Biochemist: A glutamine follows a greasy leucine-phenylalanine-leucine run in one loop of our target, a CbrC family protein from Bacteroidota.

The target sequence is: MGQLFELISNQAVKNLDDGYTECHVCQKTGVDLYPYQGKVTLEDGTVDDGIYAVCYECLKTKPLVHTCDFLYMETIEKHLDSQSLTKVQKAEHKEILAKKYNQSPDIPLFLQRPDQPLCCKDITEFTGYPGNDEELYKISENNIYWEEGIKEKSKYYDFRKYGSPESLHEIASFECRHCGKKYFTFQFT

The 93-residue minibinder starts as: LLANEPRAKRLRRVPVRAEPADPDAELIGLLPEDLADPDGRPVVVELAQFPDGILRVVGARAAGSDRLVPAPELSQSERRAIIRAARRYLRSQ

Here is the predicted structure of the unmutated complex.
């Protein structure tokens, strides 16, 4: 579990490097900024849906929601439905996981849908992209291909049917902190 | 304060030049304000959107040009930027 972000290993954390100079929520400058495509409810009740860069304090303290939040909530529900949980327990787990998701920056970047793997009633930790081709192939061959978030989409793209990863950022790796299972997702264009 | 303007990019939908290849996909042409060719000229990006929301890059062309650069001739960085721009458009709907 990462020291800065629960869902991101320490070695996988990266600041934004794209020219933004202020937090889009609090307008503070001179602080580390993290990628976050989403919205925030302001103190007057209005919604700012133009969020792209957020500081650590706002990630922890503000009512931020990712743009694709509803898609990942469906994935969480599907995972929890597969567990032996009561209706009350499912609601409690969903609330906890929704908060974890929405307080985490867009690391890794999910191009199509938020496919962070779920395991043991929890969100897995992002452990990084491969640093070279050897690591790429090790991850693609040794980690579990995450299928639960992709099954609804495998009709139109199936990693195993259509090809191997071709770049260092097409594969993101993850690990369950409870059972140690390692996963990967495939980011295609 | 405004070094990163605009935060919310405007896009407009434009006609596609690509021919349909997949009957399940809708072809989308976009003119995003935050993408330009190396000369700074506006770029039209063309994508296929599938019923489950999956986007595939079809190609890109200079605005006003009929010559589409197909997706395999684009770099992966370019294709990723195109998907991000398209997601901004869809979010603003």

Structural biologist: Every structure and binding effect here is computed, not measured. The starting design has no reliable pose on the target.

Biochemist: What about F50Y in a binder strand, with R84E in its helix?

Structural biologist: Neither old residue has a known partner. The variant ranks worse. It too lacks a dependable pose, so contacts offer no explanation.

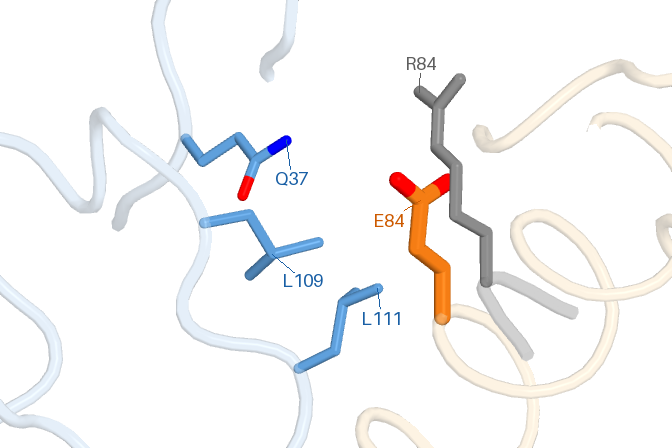
R84E near target Gln37, Leu109 and Leu111, with the old side chain gray, the new one orange and target residues blue. In every panel, a dashed line is a polar contact in that particular model; the discussion ignores those that don't recur across predictions.

Biochemist: And loop change D52E, strand change G53V and helix change R87Y together?

Structural biologist: Again there are no contacts to start from. Predicted affinity probably falls, and the placement remains uncertain. We keep the starting design.

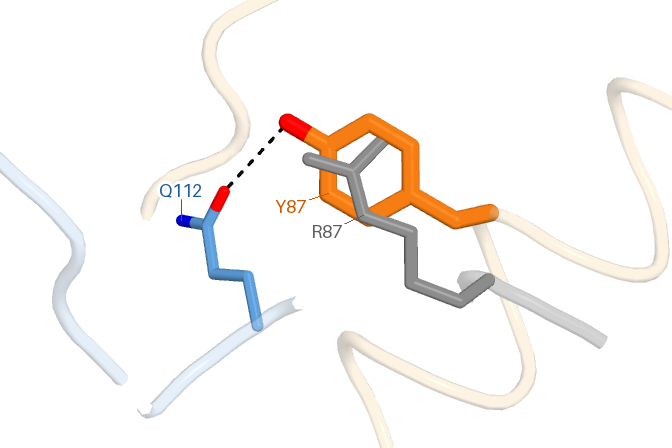
R87Y with target Gln112, the old binder overlaid on the new pose.

Biochemist: What does L55N do alone?

Structural biologist: The strand residue Leu55 has no assignable partner. Replacing it is predicted to strengthen binding greatly, and this becomes the baseline. The binder now settles into place, with Asn55 hydrogen-bonding to target Gln112 through both backbone and side chain. An amide can donate and accept hydrogen bonds, which leucine's side chain cannot, so it plausibly anchors the strand.

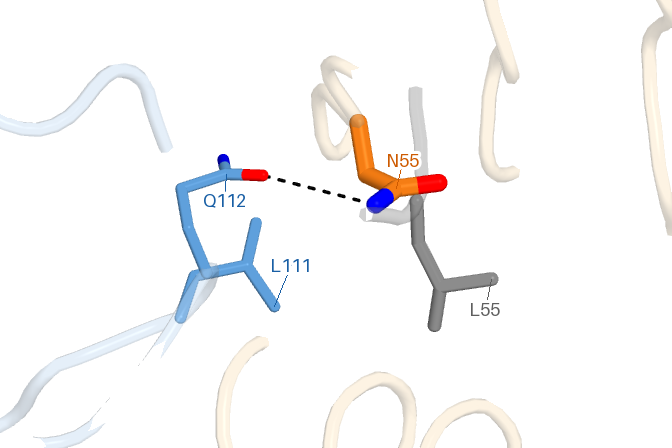
L55N beside target Leu111 and Gln112.

Biochemist: How about R88K and R91D in the helix?

Structural biologist: Binder Arg88 rests on target Tyr52, and Arg91 on target Cys68. The variant ranks far worse. Lys88 forms a salt bridge with target Asp49, but Asp91 finds no lasting partner, and binder Lys9 and Arg84 lose their bridges to target Asp49 and Asp106. A short acid may be a poor substitute for arginine's reach, though neither change is isolated.

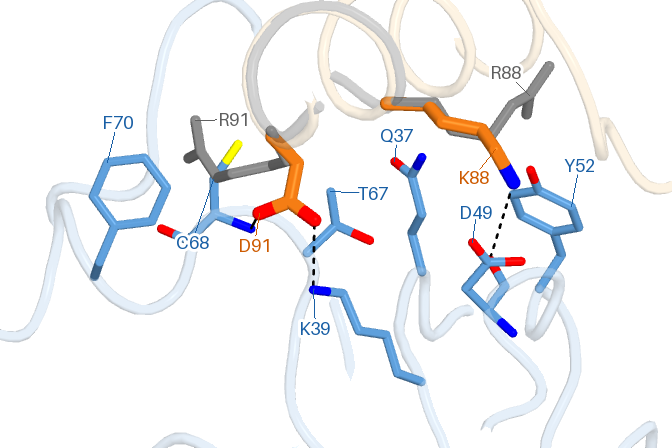
R91D and R88K amid target residues including Asp49, Tyr52 and Cys68, the old binder overlaid on the new pose.

Biochemist: And N4P, in the binder's opening loop?

Structural biologist: Asn4 hydrogen-bonds to the backbone of target Asp18. Predicted affinity falls sharply, and the pose becomes unreliable. Proline cannot donate a hydrogen bond and restricts the backbone; either could matter.

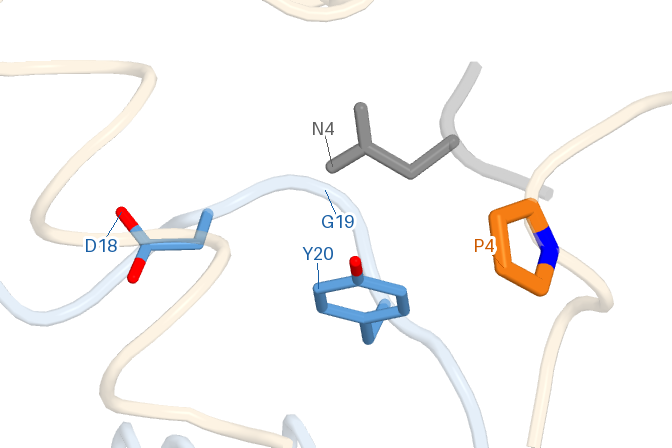
N4P overlaid on the earlier pose, near target Asp18, Gly19 and Tyr20.

Biochemist: What if E5K and K9R in that loop accompany R80D in the helix?

Structural biologist: Glu5 grazes target Tyr20, and Lys9 pairs with target Asp49. Arg80 engages the target's Asp17 backbone, Asp18 and Leu109. The combination is predicted to be helpful and becomes the baseline.

Lys5 now lies along target Asp18, Gly19 and Tyr20, with backbone hydrogen bonds and a salt bridge to Asp18. Arg9 pairs with target Asp48, while Asp80 keeps only Leu109. Binder Gln76 and Arg79 pick up target Ser167 and Glu166, although Arg84 loses Asp106. A positive residue at position 5 probably suits that acidic loop, but the credit cannot be divided.

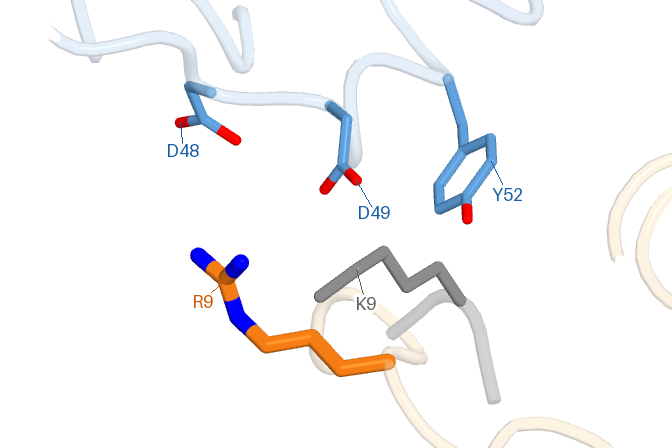
K9R with target Asp48, Asp49 and Tyr52.

Biochemist: What happens with the reversal N55L?

Structural biologist: Asn55 still holds target Gln112 by hydrogen bonds. Restoring leucine is predicted to weaken binding greatly. No trustworthy pose remains, which supports the amide's role as an anchor even with the newer contacts available.

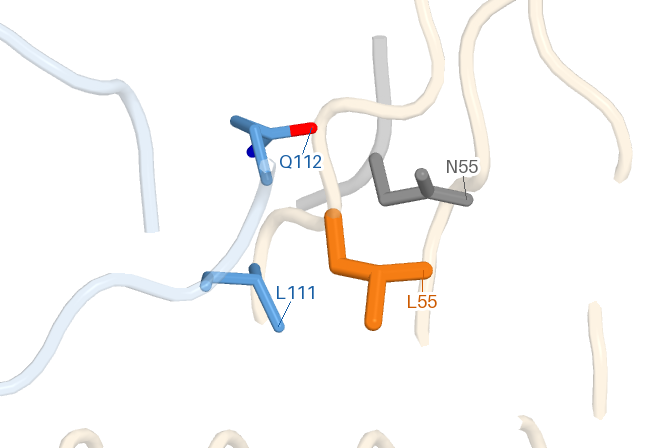
N55L overlaid on the earlier pose, beside target Leu111 and Gln112.

Biochemist: Take R79G, D80V and R91I, all helical.

Structural biologist: Arg79 pairs with target Glu166, Asp80 leans on target Leu109, and Arg91 lies against target Thr67 and Cys68. This variant ranks far worse, with no credible placement. It removes a salt bridge's positive partner, and glycine and β-branched residues tend to destabilize helices, so several causes are possible.

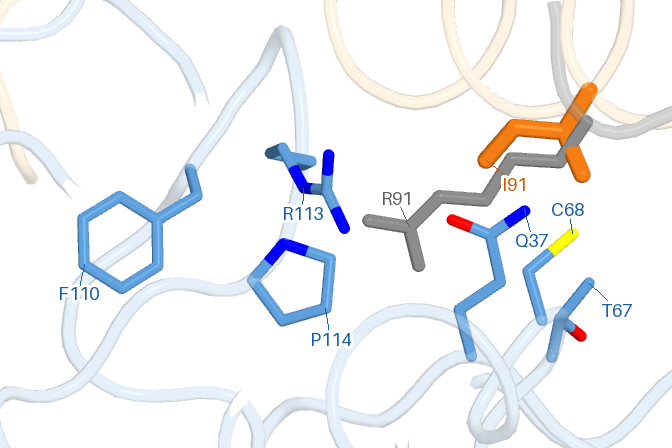
R91I overlaid on the earlier pose, with target residues including Thr67 and Cys68.

Biochemist: And S77A, also in the helix?

Structural biologist: Ser77 only brushes target Asp17. The change is predicted to be harmless, ranking about level, and the baseline stays. Alanine makes no persistent contact, suggesting that the hydroxyl contributes little.

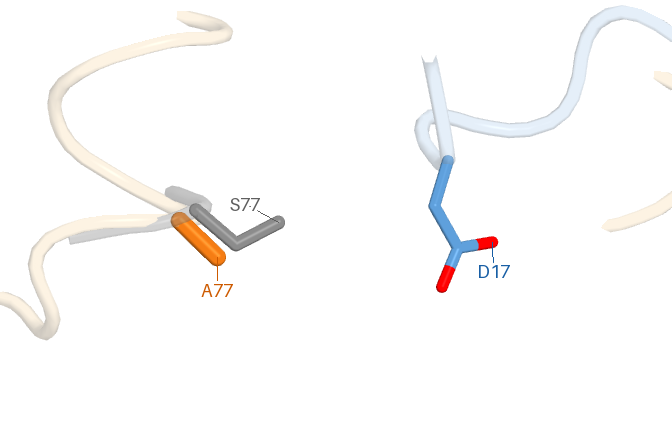
S77A near target Asp17.

Biochemist: What about R84W, R87Y and R91V along that helix?

Structural biologist: Arg84 lies on target Leu109, and Arg91 on Thr67 and Cys68. Arg87 pairs with target Asp106, hydrogen-bonds to Gln37 and the Phe110 backbone, and touches Leu111. Predicted affinity falls steeply, leaving the pose unresolved. Despite the nearby leucines, this surface seems to need arginine's combination of a packing chain and a charged, hydrogen-bonding tip.

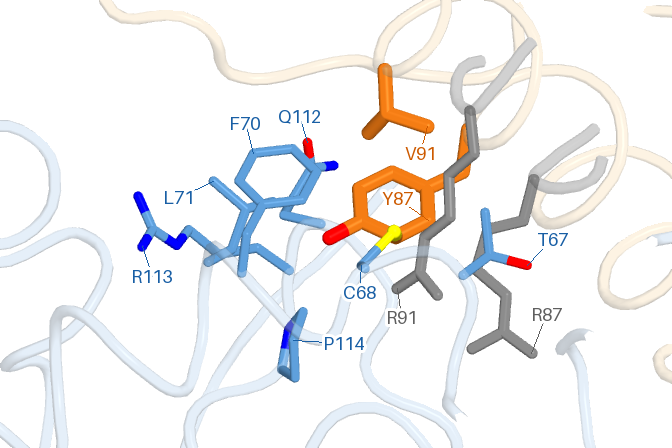
R87Y and R91V with target residues including Thr67, Cys68 and Gln112.

Biochemist: Suppose we combine loop change D34A with R56K and R87E?

Structural biologist: Asp34 skims target Tyr20, and Arg87 has the partners just described. On the strand, Arg56 pairs with target Glu166 and Glu170, rests on Phe188 and hydrogen-bonds to the Thr189 backbone. The set is predicted to be very harmful, and no convincing pose survives. Glu87 would face the like-charged Asp106, and lysine may not reproduce arginine's spread of hydrogen bonds; both are inferences.

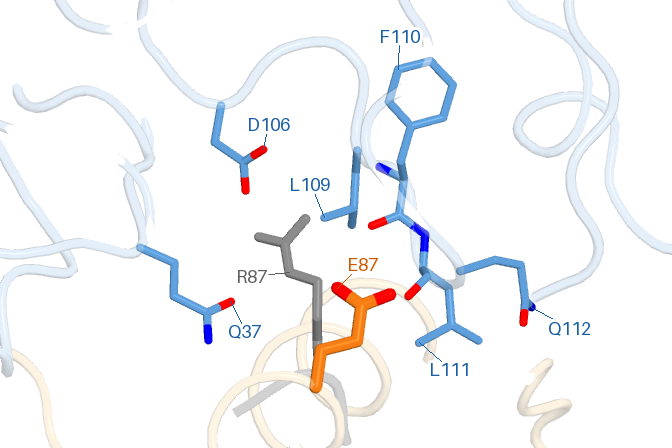
R87E overlaid on the earlier pose, with target residues including Gln37, Asp106 and Phe110.

Biochemist: And N4H and A8F in the loop, plus V57Q in the strand?

Structural biologist: In this baseline Asn4 touches and hydrogen-bonds to target Thr21. Ala8 is at the fringe of target Tyr20 and Tyr52, and Val57 at that of Leu111 and Thr189. The variant ranks much worse and cannot be placed reliably. Larger side chains might crowd the interface or disturb the fold, but the culprit is unclear.

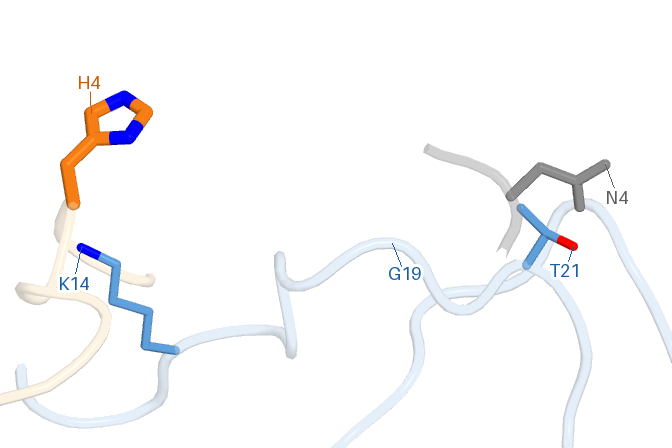
N4H overlaid on the earlier pose, near target Lys14, Gly19 and Thr21.

Biochemist: How does R88K fare alongside A85I?

Structural biologist: Arg88 sits against target Tyr52, while its helix neighbour Ala85 has no regular partner. Predicted affinity rises, and both changes enter the baseline. Ile85 still makes no stable contact, and Lys88 merely grazes target Gln37, Asp49 and Tyr52.

Elsewhere, hydrogen bonds involving backbone appear between binder Pro6 and target Tyr20, Arg7 and Tyr52, and Arg84 and Gln37, while Arg87 leaves Leu111. The benefit may be an indirect reseating. Lysine is evidently tolerable here, which casts suspicion on R91D in the earlier pairing.

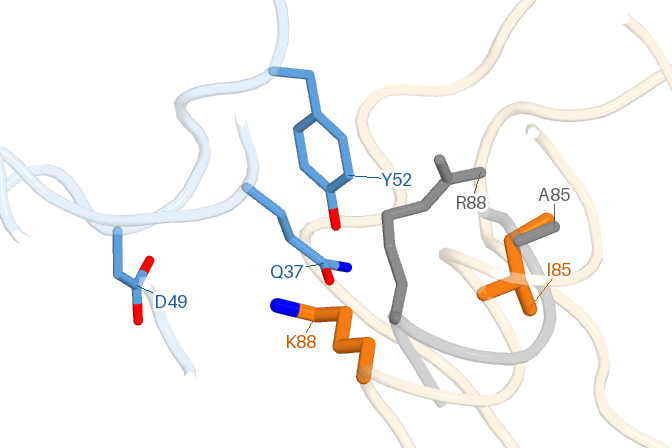
R88K and A85I near target Gln37, Asp49 and Tyr52.

Biochemist: What of R9L, R56M and S77T?

Structural biologist: Arg9 pairs with target Asp48 and touches Gly50. Arg56 engages target Glu166, Glu170 and Phe188, and Ser77 just reaches Asp17. Together the changes are predicted to weaken binding. Met56 retains Phe188, Leu9 hardly meets its neighbours, Thr77 has no consistent partner, and Arg87 slips off target Cys68. The lost salt bridges are the likeliest cause, since hydrocarbon packing cannot complement those acids.

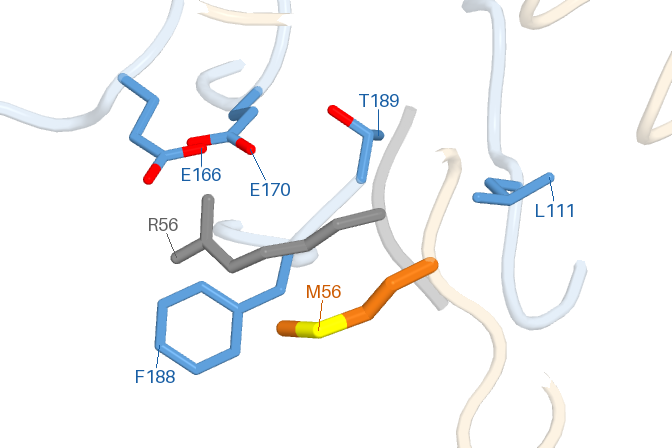
R56M with target residues including Glu166, Glu170 and Phe188.

Biochemist: And G53H in the strand?

Structural biologist: Gly53 makes only glancing contact with target Gln112. The variant ranks far worse and loses its defined pose. Contacts don't explain this; the binder may need glycine's small size or backbone freedom near Asn55.

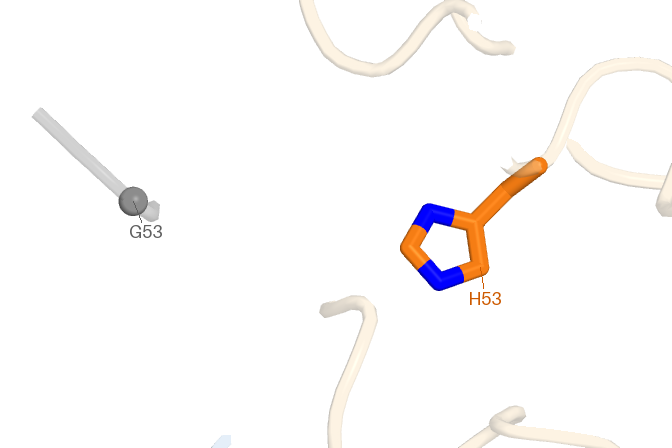
G53H overlaid on the earlier pose, with no target residue close enough to draw.

Biochemist: Which design comes out best overall?

Structural biologist: The one carrying E5K, K9R, L55N, R80D, A85I and R88K. It ranks far better than the start and has a confidently predicted interface.

Its sequence is: LLANKPRARRLRRVPVRAEPADPDAELIGLLPEDLADPDGRPVVVELAQFPDGINRVVGARAAGSDRLVPAPELSQSERDAIIRIARKYLRSQ

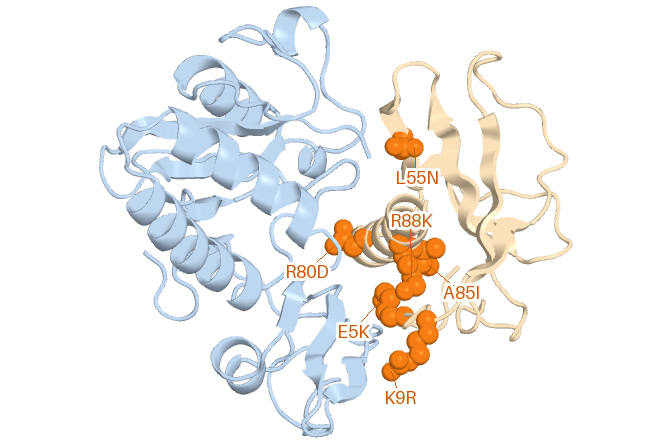
The final complex, with the target pale blue, the binder pale orange and the changed side chains as orange spheres.

Biochemist: So what does this target want from a binder?

Structural biologist: The predictions favor an amide at binder position 55, hydrogen-bonding to target Gln112; that has the clearest support. Around it they favor positive side chains facing the target's acids: Lys5 by Asp17, Arg9 by Asp48, Arg56 by Glu166 and Glu170, Arg79 by Glu166, and Arg84 and Arg87 by Asp106. Those preferences rest on contacts and grouped changes, so each is less certain.

Nonpolar packing comes from binder Ile54 on target Phe188 and Ile83 on Leu109 and Leu111. Binder Pro6 and Arg7 hold target Tyr20 and Tyr52, and Arg91 reaches Thr67. Position 77 tolerates alanine.

The predictions argue against leucine at 55, proline at 4, replacing Gly53, and trading the interface's salt-bridging arginines for hydrophobic or acidic residues, with the one accepted exception of R80D.